Biochemist: How does this starting design, an 85-residue minibinder, sit on its target, a HEAT repeat-containing protein from Streptomyces?

Target: MLLARISAAGTPGDPAALREALHWFGKLRRGPLAQLTHLATHPDPGVREELAWAVSRWSTPGVAELLDGLADDPHPDVREAVATVRTLSQNG

Starting design: SNFLSARERMERLKREGKGIINQIVRVVKEGKDEGLISPDELEDLMELLRNHRQNVRGGDVDLAGIRQSLQSVRQFVADARAASA

Here is the predicted structure of the unmutated complex.
Amino acid sequence: MLLARISAAGTPGDPAALREALHWFGKLRRGPLAQLTHLATHPDPGVREELAWAVSRWSTPGVAELLDGLADDPHPDVREAVATVRTLSQNG
Amino acid sequence: SNFLSARERMERLKREGKGIINQIVRVVKEGKDEGLISPDELEDLMELLRNHRQNVRGGDVDLAGIRQSLQSVRQFVADARAASA
Repeated sequence: MLLARISAAGTPGDPAALREALHWFGKLRRGPLAQLTHLATHPDPGVREELAWAVSRWSTPGVAELLDGLADDPHPDVREAVATVRTLSQNG
Repeated sequence: SNFLSARERMERLKREGKGIINQIVRVVKEGKDEGLISPDELEDLMELLRNHRQNVRGGDVDLAGIRQSLQSVRQFVADARAASA
């Protein structure tokens, strides 16, 4: 199950598999945001970027706060991804 | 001399790819702000952008493919603008 894979990856794991799971999770348009917030501190910036892409498609309360944190990410790719998703997909 | 390491060449290539991707973002934003892009079309364009960013991050930097996407997106918005006039 996608959610179980994300929860299990709360430990360091295969970043590629986690990014794939986040991609598919993002397509659900809605999801359990509280179970994903720990990924904002994942060591792989690709995972953090994919988190921004995944939640950007959701109207769930709390997404804006998560993206605020990622907008200050030390990695420029993550900051650029947040800027992109805020520009294009946040339907206010 | 003019020798660049493989790492330096890859970083320059990534920077160029991201620059073109950012041009696509600007064209999409313009079309969106003008009401020319449906929600389903925006989702497709977001997926296109995500795929290009993921490929560039992973070192698969196909500048010609990214430029083709830019041209295609420019044409898409231009066609939509003409149809709405």

Structural biologist: Every structure and binding effect we discuss is computed, not measured. The binder's first helix lays V25, V28, K29 and K32 around target T87 and L88. Its second helix presents charges: E43 and E47 pair with target R57, while R50, R53 and R57 face the target's acidic patch of E49, E50 and E80. This design is the current lead, the base for each candidate until one beats it.

Biochemist: What does K29Q+E47A+R53W do?

Structural biologist: K29 rests on target T87, E47 meets target H23 and R57, and R53 forms salt bridges with target E49 and E80. The candidate ranks far worse. It has no reliable pose, perhaps because charge pairs are removed on both sides of the site.

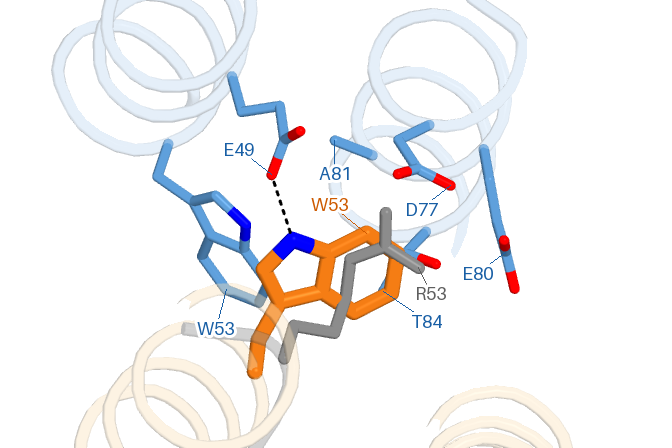
R53W is shown near target E49 and E80, with the old side chain gray, the new one orange and target residues blue. In every panel, a dashed line is a polar contact in that particular model; only those that persist from model to model count as bonds in the text.

Biochemist: And K18Y+V28Y, on the first helix?

Structural biologist: K18 pairs with target D77, and V28 touches target L88. Binding is predicted to be much weaker. The placement is uncertain, but tyrosine cannot replace the lysine's charge and may be too bulky at 28.

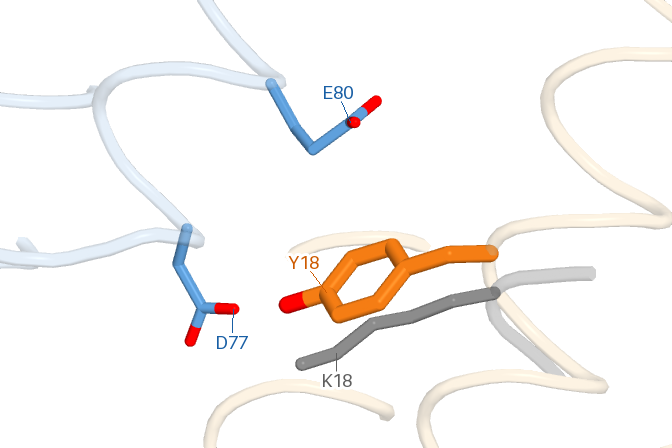
K18Y is shown beside target D77 and E80.

Biochemist: What about E43R+E47D+L49F?

Structural biologist: Both glutamates pair with target R57, while L49 grazes target W53 and L88. This comes out far behind in the prediction. No dependable pose emerges; arginine may repel target R57, and the shorter aspartate may not reach it.

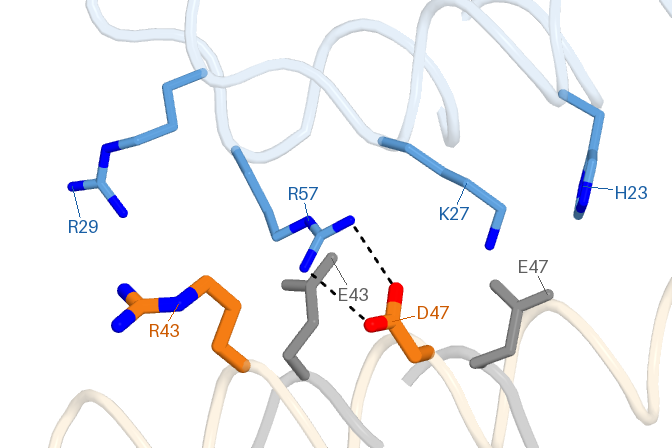
E43R and E47D appear with target H23, R29 and R57.

Biochemist: How does K32W+E43Q+R53K fare?

Structural biologist: K32 lies against target L88, E43 pairs with target R57, and R53 bridges target E49 and E80. The set is expected to hurt badly. With no trustworthy pose, the cause stays open, though keeping a positive charge at 53 is not enough here.

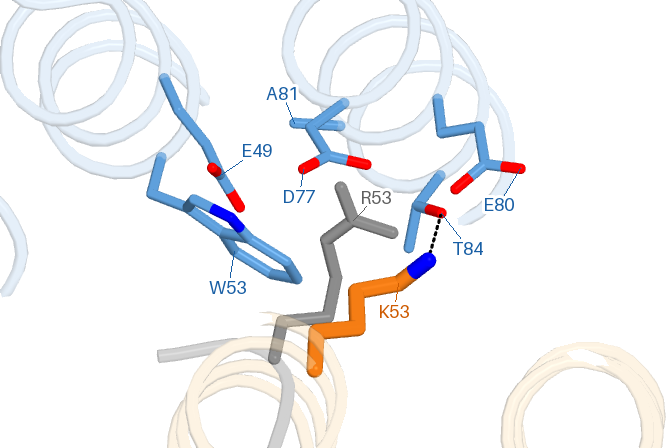
R53K is drawn among target E49, D77 and E80.

Biochemist: And E43K+R50G+R53G?

Structural biologist: All three original residues form salt bridges, R50 with target E50 while also leaning on target H23 and W53. The candidate ranks worse. K43 sits near the like charge of target R29, and the glycines offer little contact. Those costs probably outweigh gains elsewhere, such as binder E47 pairing with target K27.

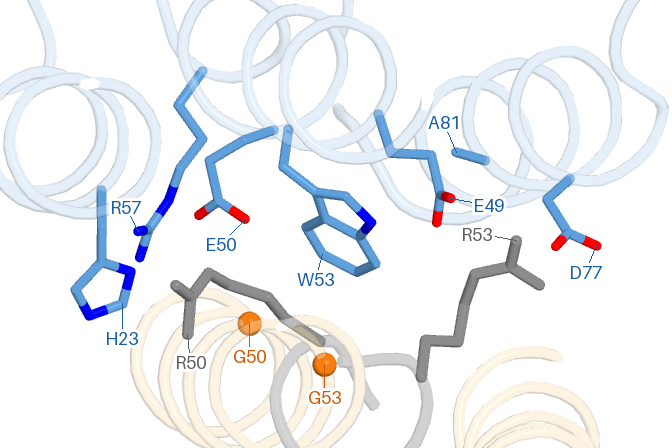
R50G and R53G appear with target H23, E49, E50 and W53.

Biochemist: What happens with L42F+M46L+R53M?

Structural biologist: L42 brushes target L88, M46 covers target W53 and L88, and R53 engages the acidic patch. This is predicted to bind more weakly. F42 and L46 touch target L88, and M53 lies on target W53 and E80. The new packing may not repay the lost salt bridges.

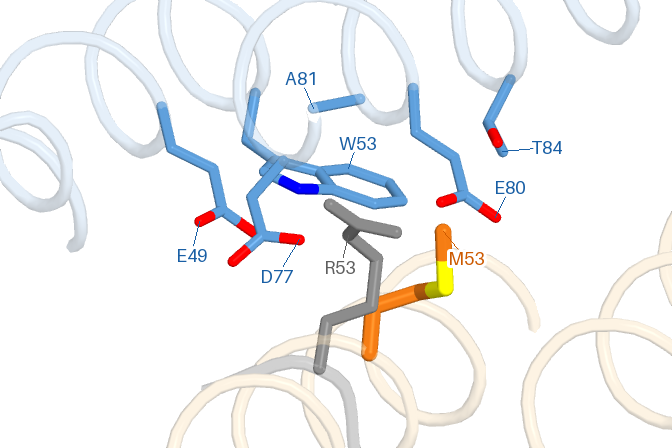
R53M is shown near target W53 and E80.

Biochemist: And E47P+R53P?

Structural biologist: E47 hydrogen-bonds to target H23, and R53 to the backbone of target D77, besides their salt bridges. The pair is predicted to be strongly deleterious. The binder has no clear placement; proline lacks a backbone amide hydrogen and probably disrupts the second helix.

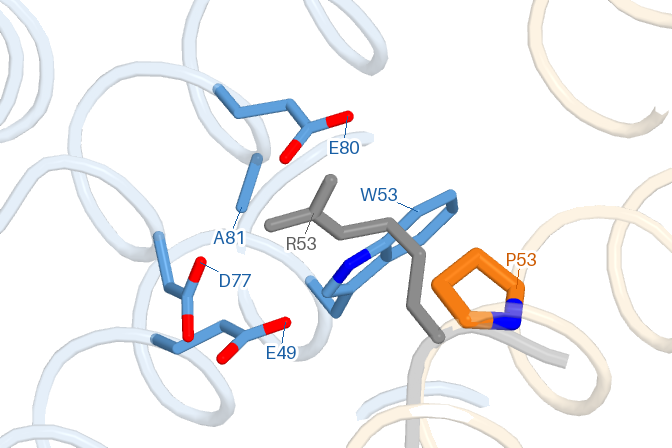
R53P appears with target E49, D77 and E80.

Biochemist: What of K18G+L49A?

Structural biologist: K18 pairs with target D77, and L49 only skims target W53 and L88. The candidate ranks much worse. Its contacts cannot be read reliably, but glycine may loosen the first helix, and alanine may leave a packing gap.

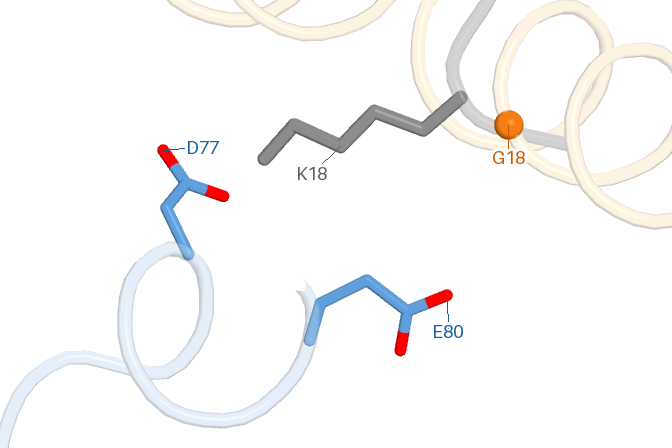
K18G is drawn beside target D77 and E80.

Biochemist: How about K18N+V25I+M46W?

Structural biologist: K18 reaches target D77, V25 nestles among target T84, T87 and L88, and M46 touches target W53 and L88. Predicted binding is far weaker. The pose is unresolved, so crowding around target L88 is only a guess.

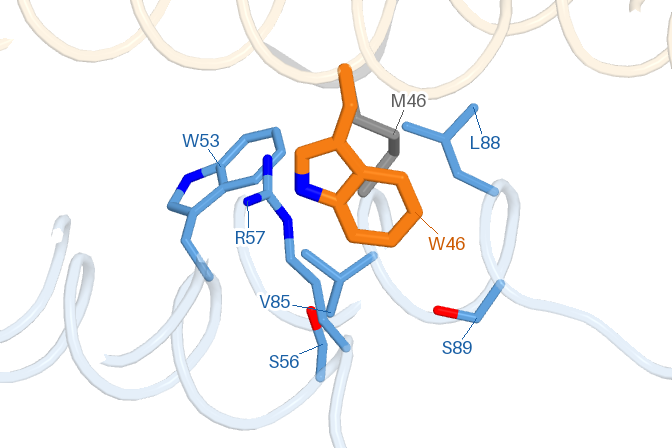
M46W is shown among target W53, R57 and L88.

Biochemist: And E47K+L49Y+R50H?

Structural biologist: E47 pairs with target R57, R50 pairs with target E50, and L49 lightly touches target W53. This comes out behind in the prediction. There is no convincing pose, though reversing one charge and largely removing another plausibly spoils the electrostatic match.

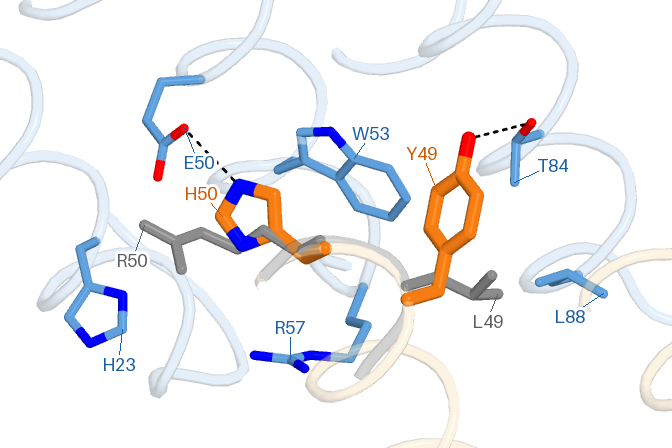
R50H and L49Y appear with target H23, E50 and W53.

Biochemist: What does K18G+V25K do?

Structural biologist: K18 pairs with target D77, and V25 sits against target T84, T87 and L88. These edits are expected to hurt greatly. The placement is unreliable; lysine may suit that snug, partly nonpolar spot poorly, but K18G could also be responsible.

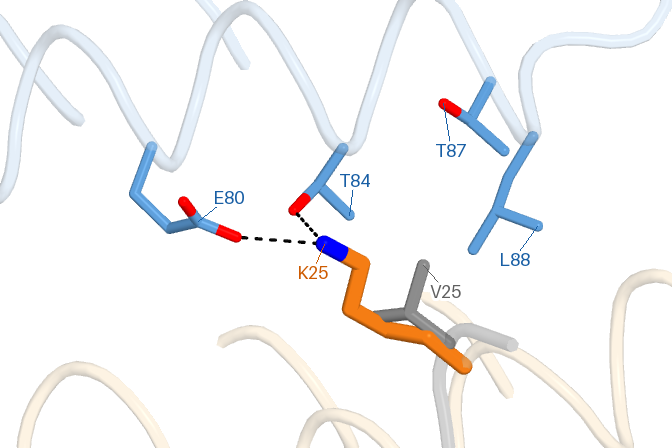
V25K is drawn near target T84, T87 and L88.

Biochemist: And E43A+M46L+R53Q?

Structural biologist: E43 pairs with target R57, M46 covers target W53 and L88, and R53 bridges target E49 and E80. The candidate is predicted to bind much more tightly and becomes the current lead, with all three edits kept.

A43 hydrogen-bonds through its backbone to target R57, and L46 stays on target L88. Q53 rests on target W53 and E80 and hydrogen-bonds to target T84 and the backbone of A81. Binder D40 gains a salt bridge with target R29, and binder Q54 a hydrogen bond to target E49, although K18 loses target D77. Glutamine may supply polar bonds that methionine could not, at a length that fits better than arginine or lysine. Still, no edit is isolated, and M46L also appeared in a candidate that ranked worse.

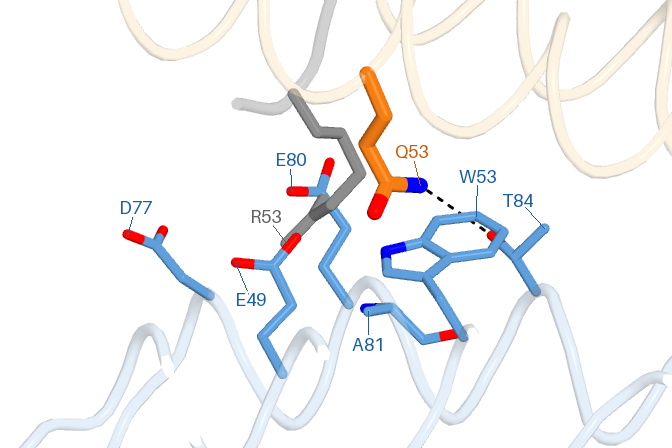
R53Q appears with target W53, E80, A81 and T84.

Biochemist: What about A43Q+R50Y+R57M?

Structural biologist: A43 touches target R57, and R50 meets target H23, E50 and W53. Binder R57 now pairs with target E49, D77 and E80. This ranks far worse than the current lead. No credible pose remains, possibly because the acidic patch loses its arginine partners.

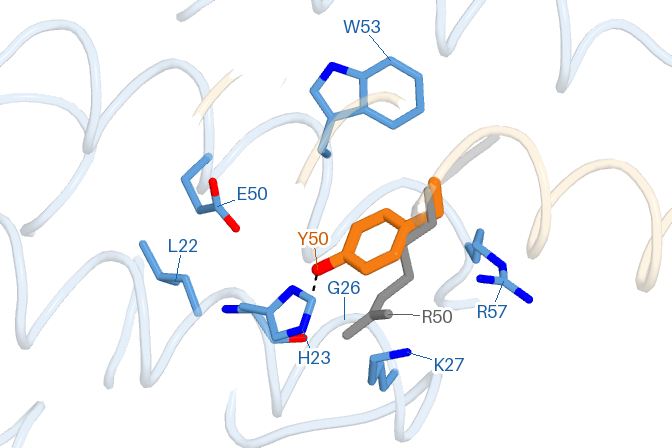
R50Y is shown near target H23, E50 and W53, with the old binder laid onto the new pose.

Biochemist: And V28I+P39Y+R57Y?

Structural biologist: V28 touches target L88, P39 touches target R29, and binder R57 engages the acidic patch. The set comes out far behind in the prediction. I28 keeps its partner and Y39 adds contact with target R57, but Y57 merely rests on target D77. Losing the arginine's salt bridges may matter, as may the contacts lost by binder E47 and Q53.

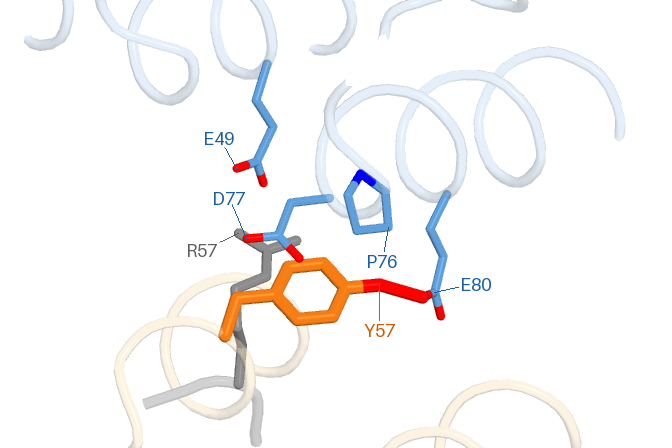
R57Y is drawn among target E49, D77 and E80.

Biochemist: How does L13R+V28I fare?

Structural biologist: L13, on the first helix, has no lasting target contact, and V28 touches target L88. This ranks better, and both edits enter the current lead. R13 likewise finds no steady partner, while I28 stays on target L88. Binder L49 now settles against target W53, and binder R57 hydrogen-bonds to the backbone of target D77. A subtle reseating is possible, but the edited residues' contacts do not explain the gain.

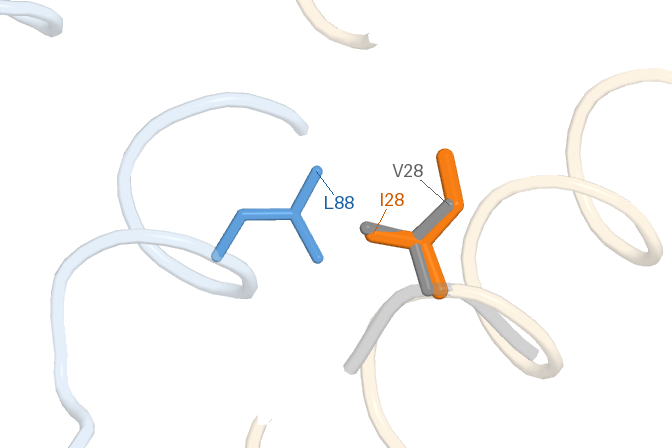
V28I is shown beside target L88.

Biochemist: And L45F+R57N?

Structural biologist: L45 has no steady target partner, while binder R57 pairs with target E49, D77 and E80. The pair is predicted to be roughly neutral, so the current lead stays. F45 still lacks a partner, and N57 touches target D77 and hydrogen-bonds to target E80. That bond, absent with tyrosine, and a new salt bridge from binder K18 to target E80 may offset the lost charge.

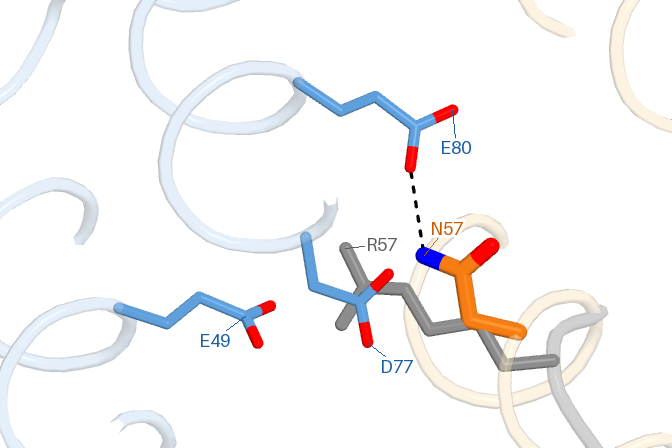
R57N appears with target E49, D77 and E80.

Biochemist: What does K18A+L49N+Q54Y do?

Structural biologist: K18 only grazes target E80, L49 lies on target W53, and Q54 hydrogen-bonds to target E49 and E50. The candidate is predicted to bind far more weakly. Its pose is uncertain, but asparagine may sacrifice nonpolar packing, and tyrosine may not fit where glutamine did.

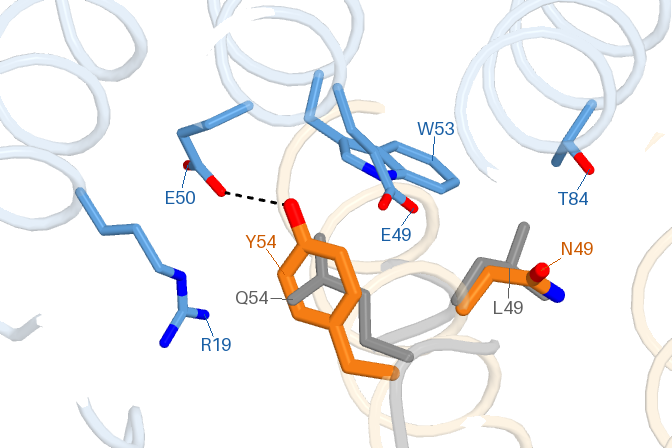
Q54Y and L49N are shown near target E49, E50 and W53, with the old binder laid onto the new pose.

Biochemist: Which design ranks best overall?

Structural biologist: The one carrying L13R+V28I+E43A+M46L+R53Q, which ranks far better than the start and has a confidently predicted interface. Its sequence is: SNFLSARERMERRKREGKGIINQIVRVIKEGKDEGLISPDELADLLELLRNHQQNVRGGDVDLAGIRQSLQSVRQFVADARAASA

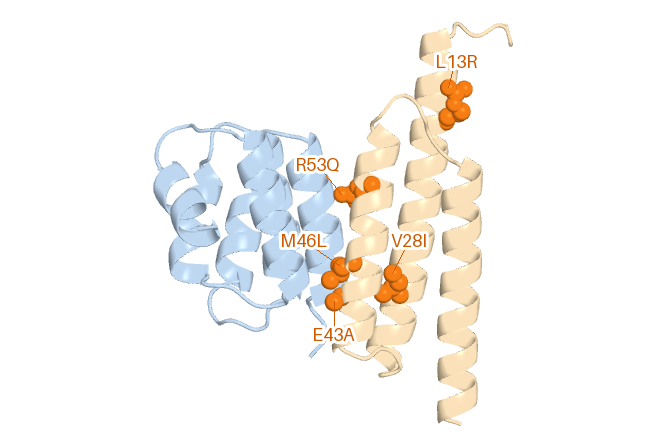
The whole final complex shows the target in pale blue and the binder in pale orange, with side chains that differ from the start as orange spheres.

Biochemist: So what does this target want from a binder?

Structural biologist: The predictions favor moderately sized aliphatic side chains around target L88, supplied by binder V25, I28 and L46, with K29 and K32 packing alongside and L49 on target W53. They favor acidic binder residues at 40 and 47, opposite target R29 and R57, with a small alanine at 43.

Toward the acidic patch, they favor a mix of positive charges and neutral hydrogen bonders. Binder R50 pairs with target E50, Q53 reaches target T84 and the A81 backbone, and Q54 bonds to target E49 and E50. Binder R57 spans target E49, D77 and E80, though asparagine is tolerated there in one combination.

Because the edits come in groups, the warnings are inferences. The predictions disfavor proline or glycine within the contact helices, large aromatics at binder 28 or 46, positive charge at 25, 43 or 47, and giving up R50 or L49.